# A minibinder against an RNase H type-1 domain

This site on an RNase H type-1 domain-containing protein poses a mixed chemical problem. The target's nonpolar W88 and L79 lie among basic K78, K89, K91 and R120 and acidic E48, D76 and E92. A binder must cover the greasy patch without stranding charges away from water.

Target sequence: MKLSIHTDGGSRGNPGISGGGVVVENQLAEVIFEKAIYFGEKTNNEAEYLALINALTWLKDFSDNNKLEQVDFYLDSKLVVEQMQKNWKIKEPRLRELAQQGWEIINSLPYSVFFHHVLRHKNTQADLLANQAMDSQGL

Starting binder, 82 residues: SLNESAREALEIVKARARQGLAPDMPPERFDRIVTAVMTAYFNGDTDELDADLTDEELDILIDQIMRLADDALEILDERANQ

The two are predicted to dock like this:
């Protein structure tokens, strides 16, 4: 089984009220999981990482009962993609700690995980979920 | 070392960054930072980027410039399809 996972995180203000979205699709492009997540006060980059970590945590749990061959992650943050691929240094300690949590999960998986940068218009459902999470805190 | 398409994107980003980001720094330093980010964005070469910013300035300014780079690529892609 192969999965495509879209994540997005954002904040209103930088830092500000923040949320994330996770969308998981199978090989038929059917959505098998989606989640909107509120993170509290975060920077944009922290929210991006937290959305990714939530997706990786779901993926680890999903792997207990499903045989996966490959998972492709799609993010509209070039910075997070390049940092997770270890192509770019992570100077901010809070982001480095989050990346380390992500790498620990990935290193525990018996299959390949890949990261891809996509433009925002190719990440619209994850973006919608992030905004829904932030909107719900107005209540 | 940027190709022609990446140089076109760089000029779009420079123009928009000067209008929208208004950083409290000398203009030539700002232009160097934009160029360093765009070099990392297109070529993966982070040498200049790693040398110039504090961790917090790096996160905020880099995020802003990379969002402008994404916008520039959408503009150039739209022009190619017209």
């Amino acid at each position: 089984m192969k999965l495509s996972i879209h994540t997005d995180g954002g904040s209103r203000g930088n830092p500000g009220i923040s949320g994330g979205g996770v969308v998981v699709e199978n090989q038929l492009a059917e959505v098998i999981f989606e989640k909107a997540i509120y993170f509290g006060e975060k920077t944009n980059n922290e929210a991006e990482y937290l959305a990714l970590i939530n997706a990786l945590t779901w993926l680890k749990d999903f792997s207990d009962n499903n045989k996966l061959e490959q998972v492709d992650f799609y993010l509209d943050s070039k910075l997070v993609v390049e940092q997770m691929q270890k192509n770019w240094k992570i100077k901010e300690p809070r982001l480095r700690e989050l990346a380390q949590q992500g790498w620990e999960i990935i290193n525990s998986l018996p299959y390949s995980v890949f990261f891809h940068h996509v433009l925002r218009h190719k990440n619209t459902q994850a973006d919608l979920l992030a905004n829904q999470a932030m909107d719900s805190q107005g209540l | 070392s940027l190709n022609e398409s990446a140089r076109e994107a760089l000029e779009i980003v420079k123009a928009r960054a000067r209008q929208g980001l208004a950083p409290d720094m000398p203009p030539e330093r700002f232009d160097r930072i934009v160029t360093a980010v765009m070099t990392a964005y297109f070529n993966g070469d982070t040498d200049e980027l790693d040398a110039d910013l504090t961790d917090e300035e790096l996160d905020i300014l880099i995020d802003q410039i990379m969002r402008l780079a994404d916008d520039a690529l959408e503009i150039l892609d739209e022009r190619a399809n017209q």

All structures here were computed, and every gain, loss or tie is an estimate rather than a measurement. Each trial made swaps in the running best, initially the starting binder, and they were discarded unless noted as carried forward.

## Around the target's K78 to E92 stretch

Trial 1 made Y41E/D50V. Y41, in binder helix 2, lay against target K78 and hydrogen-bonded to it through its own backbone, while D50, in helix 3, touched target K89. The pair was predicted to reduce affinity greatly. No reliable bound arrangement emerged, so the contacts could not explain the loss.

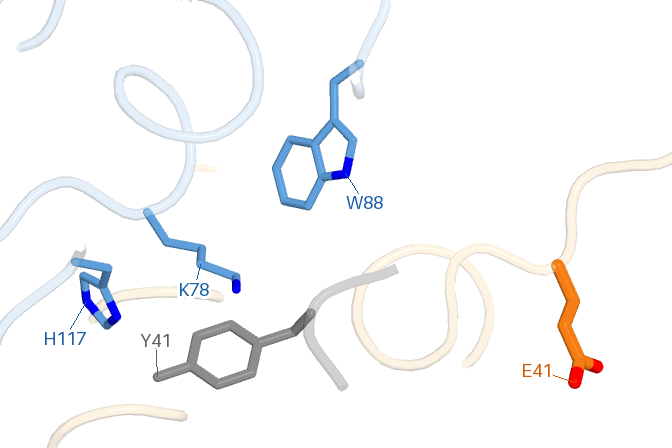
Y41E laid onto the earlier pose near target K78, W88 and H117, with the old side chain gray, the new one orange and target residues blue. Each close-up shows one of several predicted models, with close polar atoms joined by dashes; a bond that most other predictions lack is treated as absent in the text.

Trial 2 made D55G/L58Y. The binder's loop residue D55 rested on target K91, which L58, in helix 4, only grazed. Affinity was estimated to be higher than that of the running best, and both swaps were carried forward. Y58 lay against target K91 and hydrogen-bonded to Q83 and the K89 backbone. G55 brushed target E92, and binder D59 gained hydrogen bonds to target T43 and N45. Tyrosine plausibly filled space beyond leucine's reach, though this trial could not divide the credit.

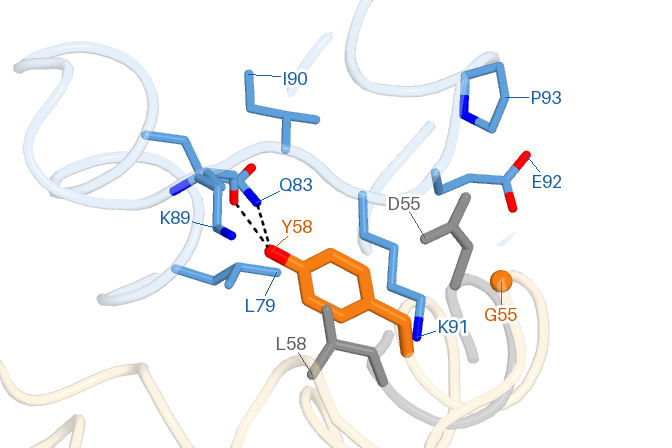
D55G/L58Y near target Q83, K89, K91 and E92.

Trial 3 made R29K/Y58L. R29, in helix 2, had no lasting target contact, while Y58 engaged target Q83, K89 and K91. Predicted binding came out weaker than for the running best. Neither new residue held a contact, and binder D59 lost a salt bridge to target R94. With position 29 off the interface, the missing tyrosine was the likelier cause.

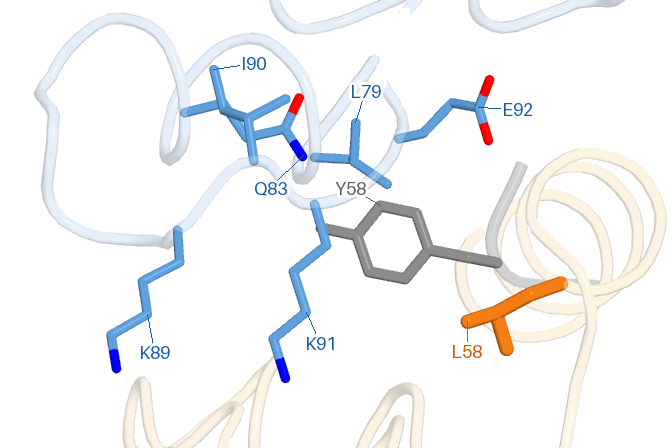
Y58L near target Q83, K89 and K91.

Trial 4 made E56D/Y58L, shortening a loop residue that skimmed target E92 and removing the ring from target K91. The predicted outcome was a loss of affinity. D56 formed a salt bridge with target R94 but sat near the like-charged E92, and L58 made no stable contact. The new bridge apparently could not make up for the ring.

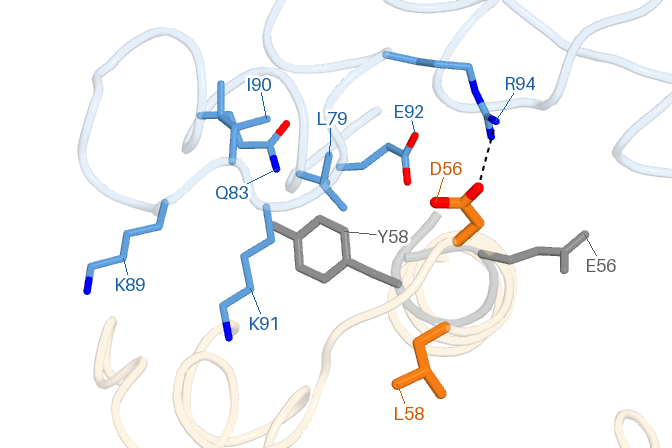
E56D/Y58L near target K91, E92 and R94.

## Along helix 4 and its neighbours

Trial 5 examined T46D/D70Q. The binder's loop residue T46 touched target W88, and D70, in helix 4, hydrogen-bonded to target H117 and lay against L119. Modelled binding was diminished. D46 kept W88 and bonded to the target's K89 backbone, while Q70 traded H117 for the D76 and R120 backbones. Binder R67 lost its salt bridge to target E48, and binder E74 its bond to target H121. Those losses may have outweighed the new bonds.

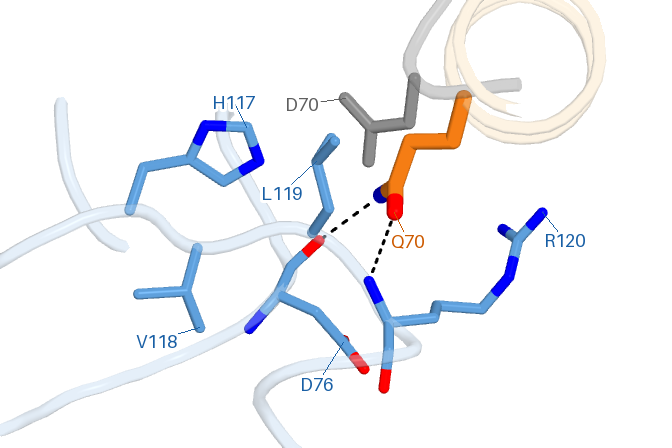
D70Q near target D76, H117, L119 and R120.

Trial 6 made Y58F/I60P, removing the hydroxyl from the ring beside target Q83 and replacing a helix 4 isoleucine that touched target N14. The pair was predicted to reduce affinity sharply. F58 held no lasting contact, P60 only grazed N14, and binder D59 lost its hold on target T43 and N45. Proline lacks a backbone NH and may have distorted the helix, compounding the change at 58.

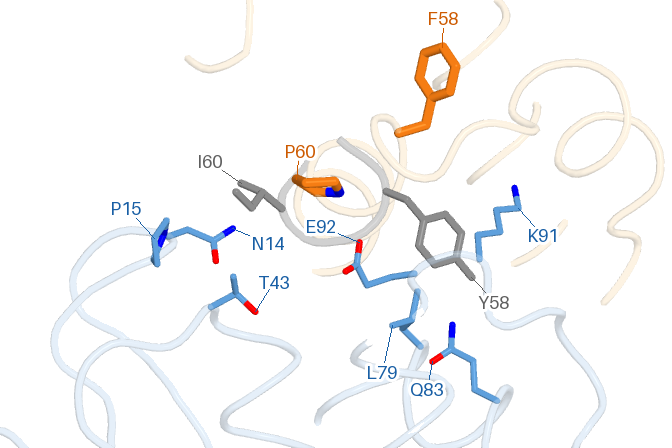
Y58F/I60P near target N14, T43, Q83 and K91.

Trial 7 made Y41D/E74D. Y41 lay against target K78, and E74, late in helix 4, hydrogen-bonded to target H121. Affinity was estimated to be far lower than that of the running best. D41 formed a salt bridge with K78, but the shorter D74 only brushed target L119 and H121, and binder D70 lost target H117. Pairing a charge may have been poor compensation for lost ring surface and reach.

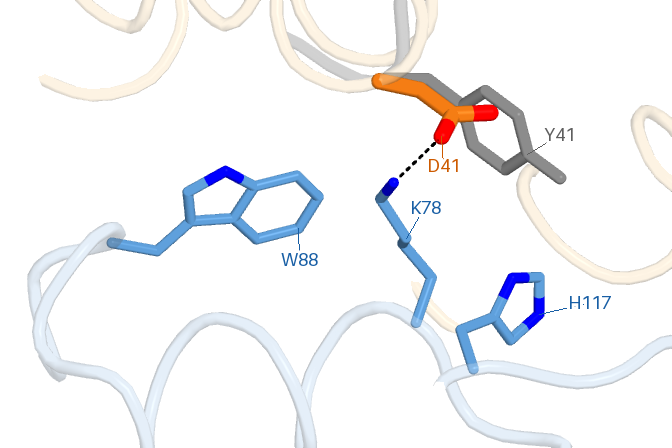
Y41D near target K78, W88 and H117.

Trial 8 made M66K/E74G. M66, midway along helix 4, covered target L79 and W88, while E74 held target H121. Predicted binding came out much weaker, with no dependable docked structure to inspect. Burying lysine beside target K78 would probably be costly, and glycine tends to loosen helices.

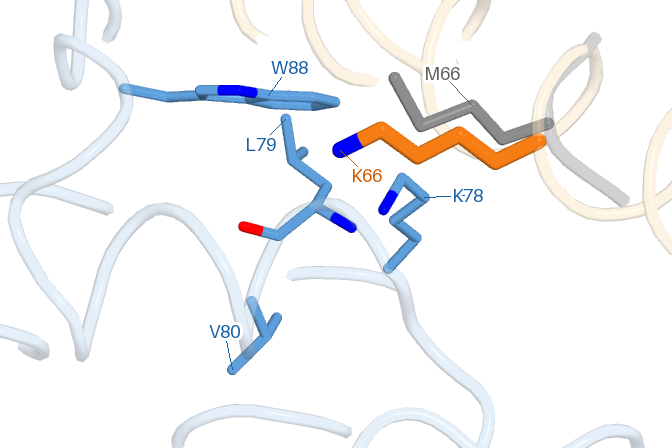
M66K laid onto the earlier pose near target K78, L79 and W88.

Trial 9 made Y58L/I60V, changing the binder's contacts with target Q83, K89 and K91 and with N14. The predicted outcome was a drop in affinity. V60 kept target N14 and added T43, but L58 again held nothing and binder D59 lost T43. The shared loss of tyrosine seemed the simplest explanation.

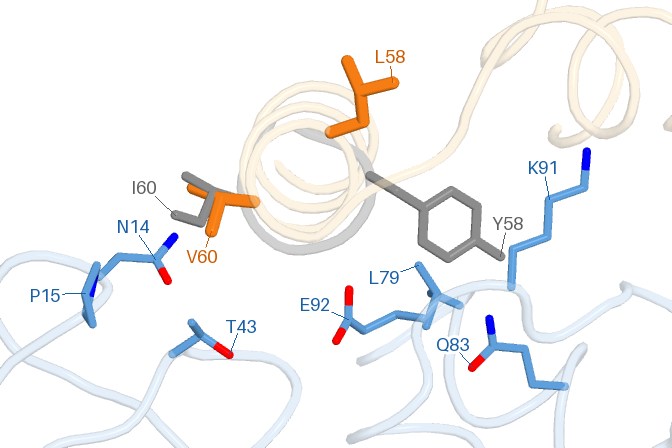
Y58L/I60V near target N14, T43, Q83 and K91.

Trial 10 examined G44V/L73Y. The binder's loop residue G44 skimmed target W88, and L73, in helix 4, had no regular partner. Computed binding was diminished. Y73 reached target L119, but V44 made no lasting contact, binder M66 lost target L79, and binder R67 lost target E48. Valine may have strained a turn suited to glycine.

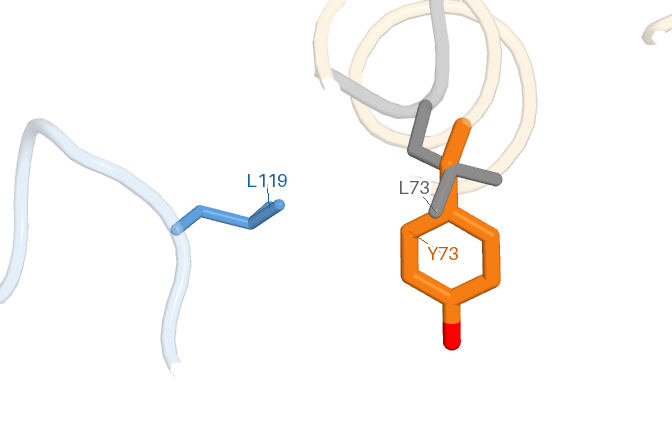
L73Y near target L119.

## The binder's faces toward K78, W88 and K91

Trial 11 made Y41P/L53F. Y41 rested on target K78, and the binder's loop residue L53 hydrogen-bonded through its backbone to target K91. The pair was predicted to reduce affinity severely, and no trustworthy complex was obtained. Proline could have disturbed helix 2 as well as removing the ring, but no contacts were available to check this.

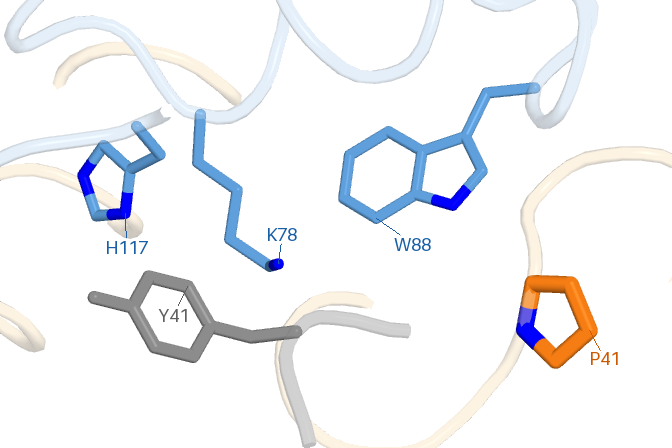
Y41P laid onto the earlier pose near target K78, W88 and H117.

Trial 12 made G55A/Y58L, where the glycine brushed target E92 and the tyrosine lay along target K91. Affinity was estimated to be lower than that of the running best. A55 brushed E92 just as glycine had, L58 was disengaged, and binder D59 lost target T43 and N45. Leucine had now fared worse alongside several different swaps, which strengthened the case for Y58.

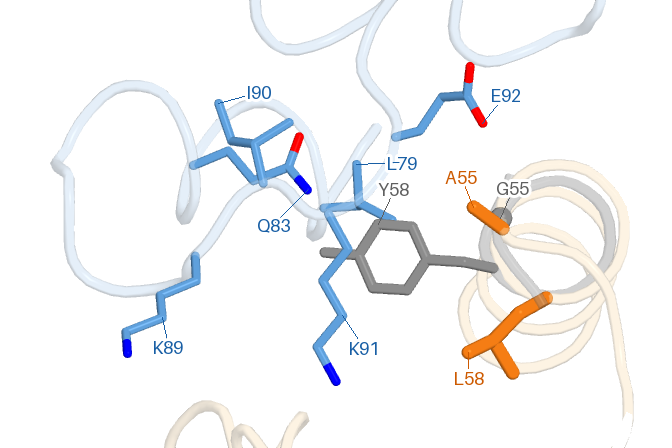
G55A/Y58L near target Q83, K89, K91 and E92.

Trial 13 made A40S/D63S. A40, in helix 2, sat against target W88, and D63, in helix 4, hydrogen-bonded to target N44. Predicted binding came out weaker. S40 only skimmed W88, S63 only skimmed target N14 and N45, and binder I60 lost N14. Serine was perhaps too polar for the first site and too short for the second.

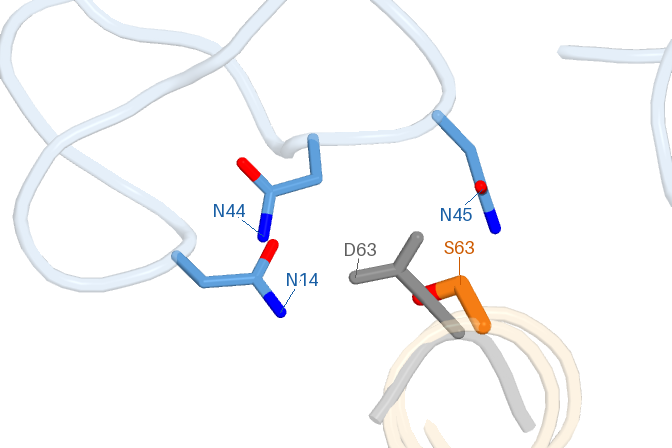
D63S near target N14, N44 and N45.

Trial 14 made Y41F/M66D, at the ring touching target K78 and the methionine covering target L79 and W88. The predicted outcome was a large loss of affinity. F41 kept K78 and added W88, whereas D66 left the nonpolar patch and hydrogen-bonded to the K78 backbone. Binder R67 lost target E48, and binder D70 lost target H117. As with lysine, a charge at 66 was the chief suspect.

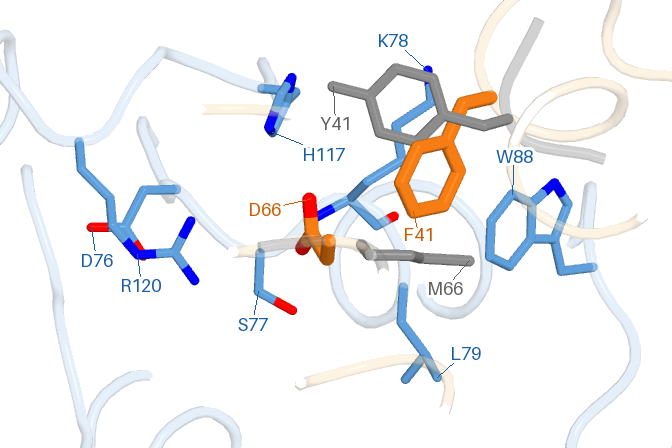
Y41F/M66D near target K78, L79 and W88.

Trial 15 examined Y41I/E56K. Y41 lay against target K78, and E56 grazed target E92. Modelled binding was diminished. I41 and K56 kept those same partners, so the contacts did not explain the decline.

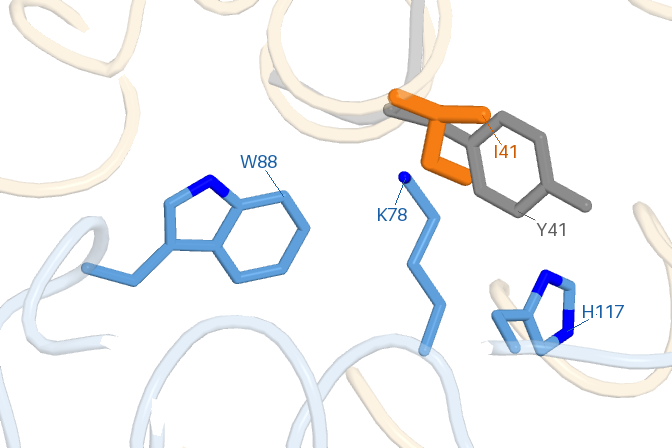
Y41I near target K78, W88 and H117.

## Helix 4 from N14 to H121 of the target

Trial 16 made I60E/M66T. I60 touched target N14, and M66 covered target L79 and W88. The pair was predicted to enhance affinity, and both swaps were carried forward. E60 hydrogen-bonded to N14, a natural partner for a carboxylate, and the compact, uncharged T66 fitted against target K78 and W88. Binder Y41 gained target H117. Binder Y58 now lay against target K89 and gave up its bond to Q83, which binder D59 took over while leaving T43. The helix may have settled into a better fit, but neither swap was tested alone.

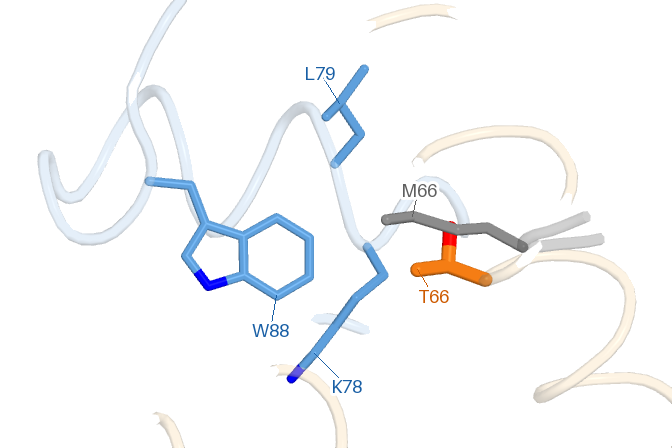
M66T near target K78, L79 and W88.

Trial 17 made I75E/D77E, at late helix 4 positions that lacked lasting target contacts. Affinity was estimated to be close to that of the running best, which stayed in place. E75 remained unengaged, E77 merely brushed target L119 and H121, and binder E74 added contact with H121. Both positions were probably too peripheral to matter much.

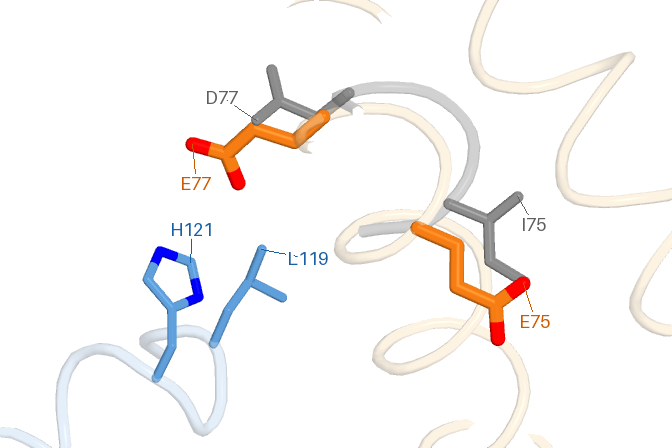
I75E/D77E near target L119 and H121.

Trial 18 made A40S/Y58F. A40 sat against target W88, and Y58 against target K89 and K91. Predicted binding came out weaker than for the running best. S40 kept W88, but F58 retained only K91. Binder D50 lost target K89, and binder L53 lost its backbone bond to K91. The tyrosine hydroxyl may have helped seat this region, though A40S could also have contributed.

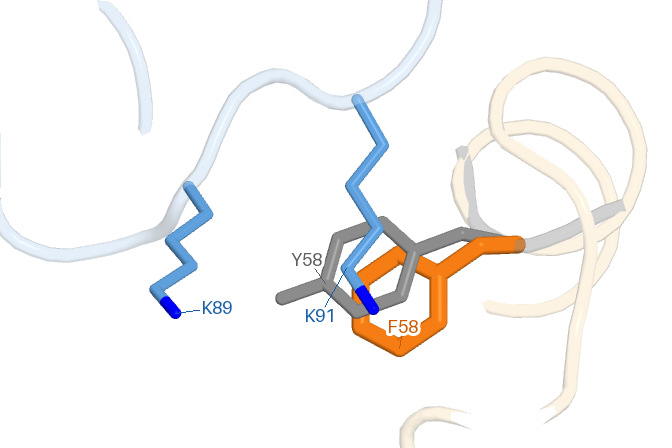
Y58F near target K89 and K91.

## What this target wants

The overall best came from trial 16 and carried D55G/L58Y/I60E/M66T. It had a confidently modelled interface and was predicted to bind far better than the start.

Final sequence: SLNESAREALEIVKARARQGLAPDMPPERFDRIVTAVMTAYFNGDTDELDADLTGEEYDELIDQITRLADDALEILDERANQ

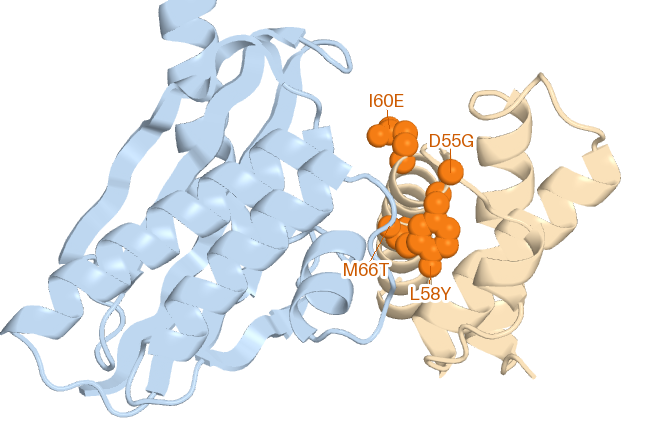
The final complex, with the target pale blue, the binder pale orange and side chains that differ from the start as orange spheres.

The predictions favored tyrosine at binder position 58, lying along target K89 and K91, with leucine and phenylalanine both faring worse. They favored uncharged cover for target W88, K78 and L79, supplied by binder A40, Y41, T46, I62 and T66. Every variant that replaced Y41 lost ground.

Around that centre, they favored polar side chains with enough reach. Binder D50 paired with target K89, D59 with Q83, E60 with N14, R67 with E48 and D76, D70 with H117, and E74 with H121. Binder G55 was retained, though its own contribution was unresolved.

The predictions argued against charge at binder positions 41 and 66, proline in the contacting helices, and shorter side chains at 63 and 74. Because swaps always came in pairs, these preferences remained inferences, best supported at position 58.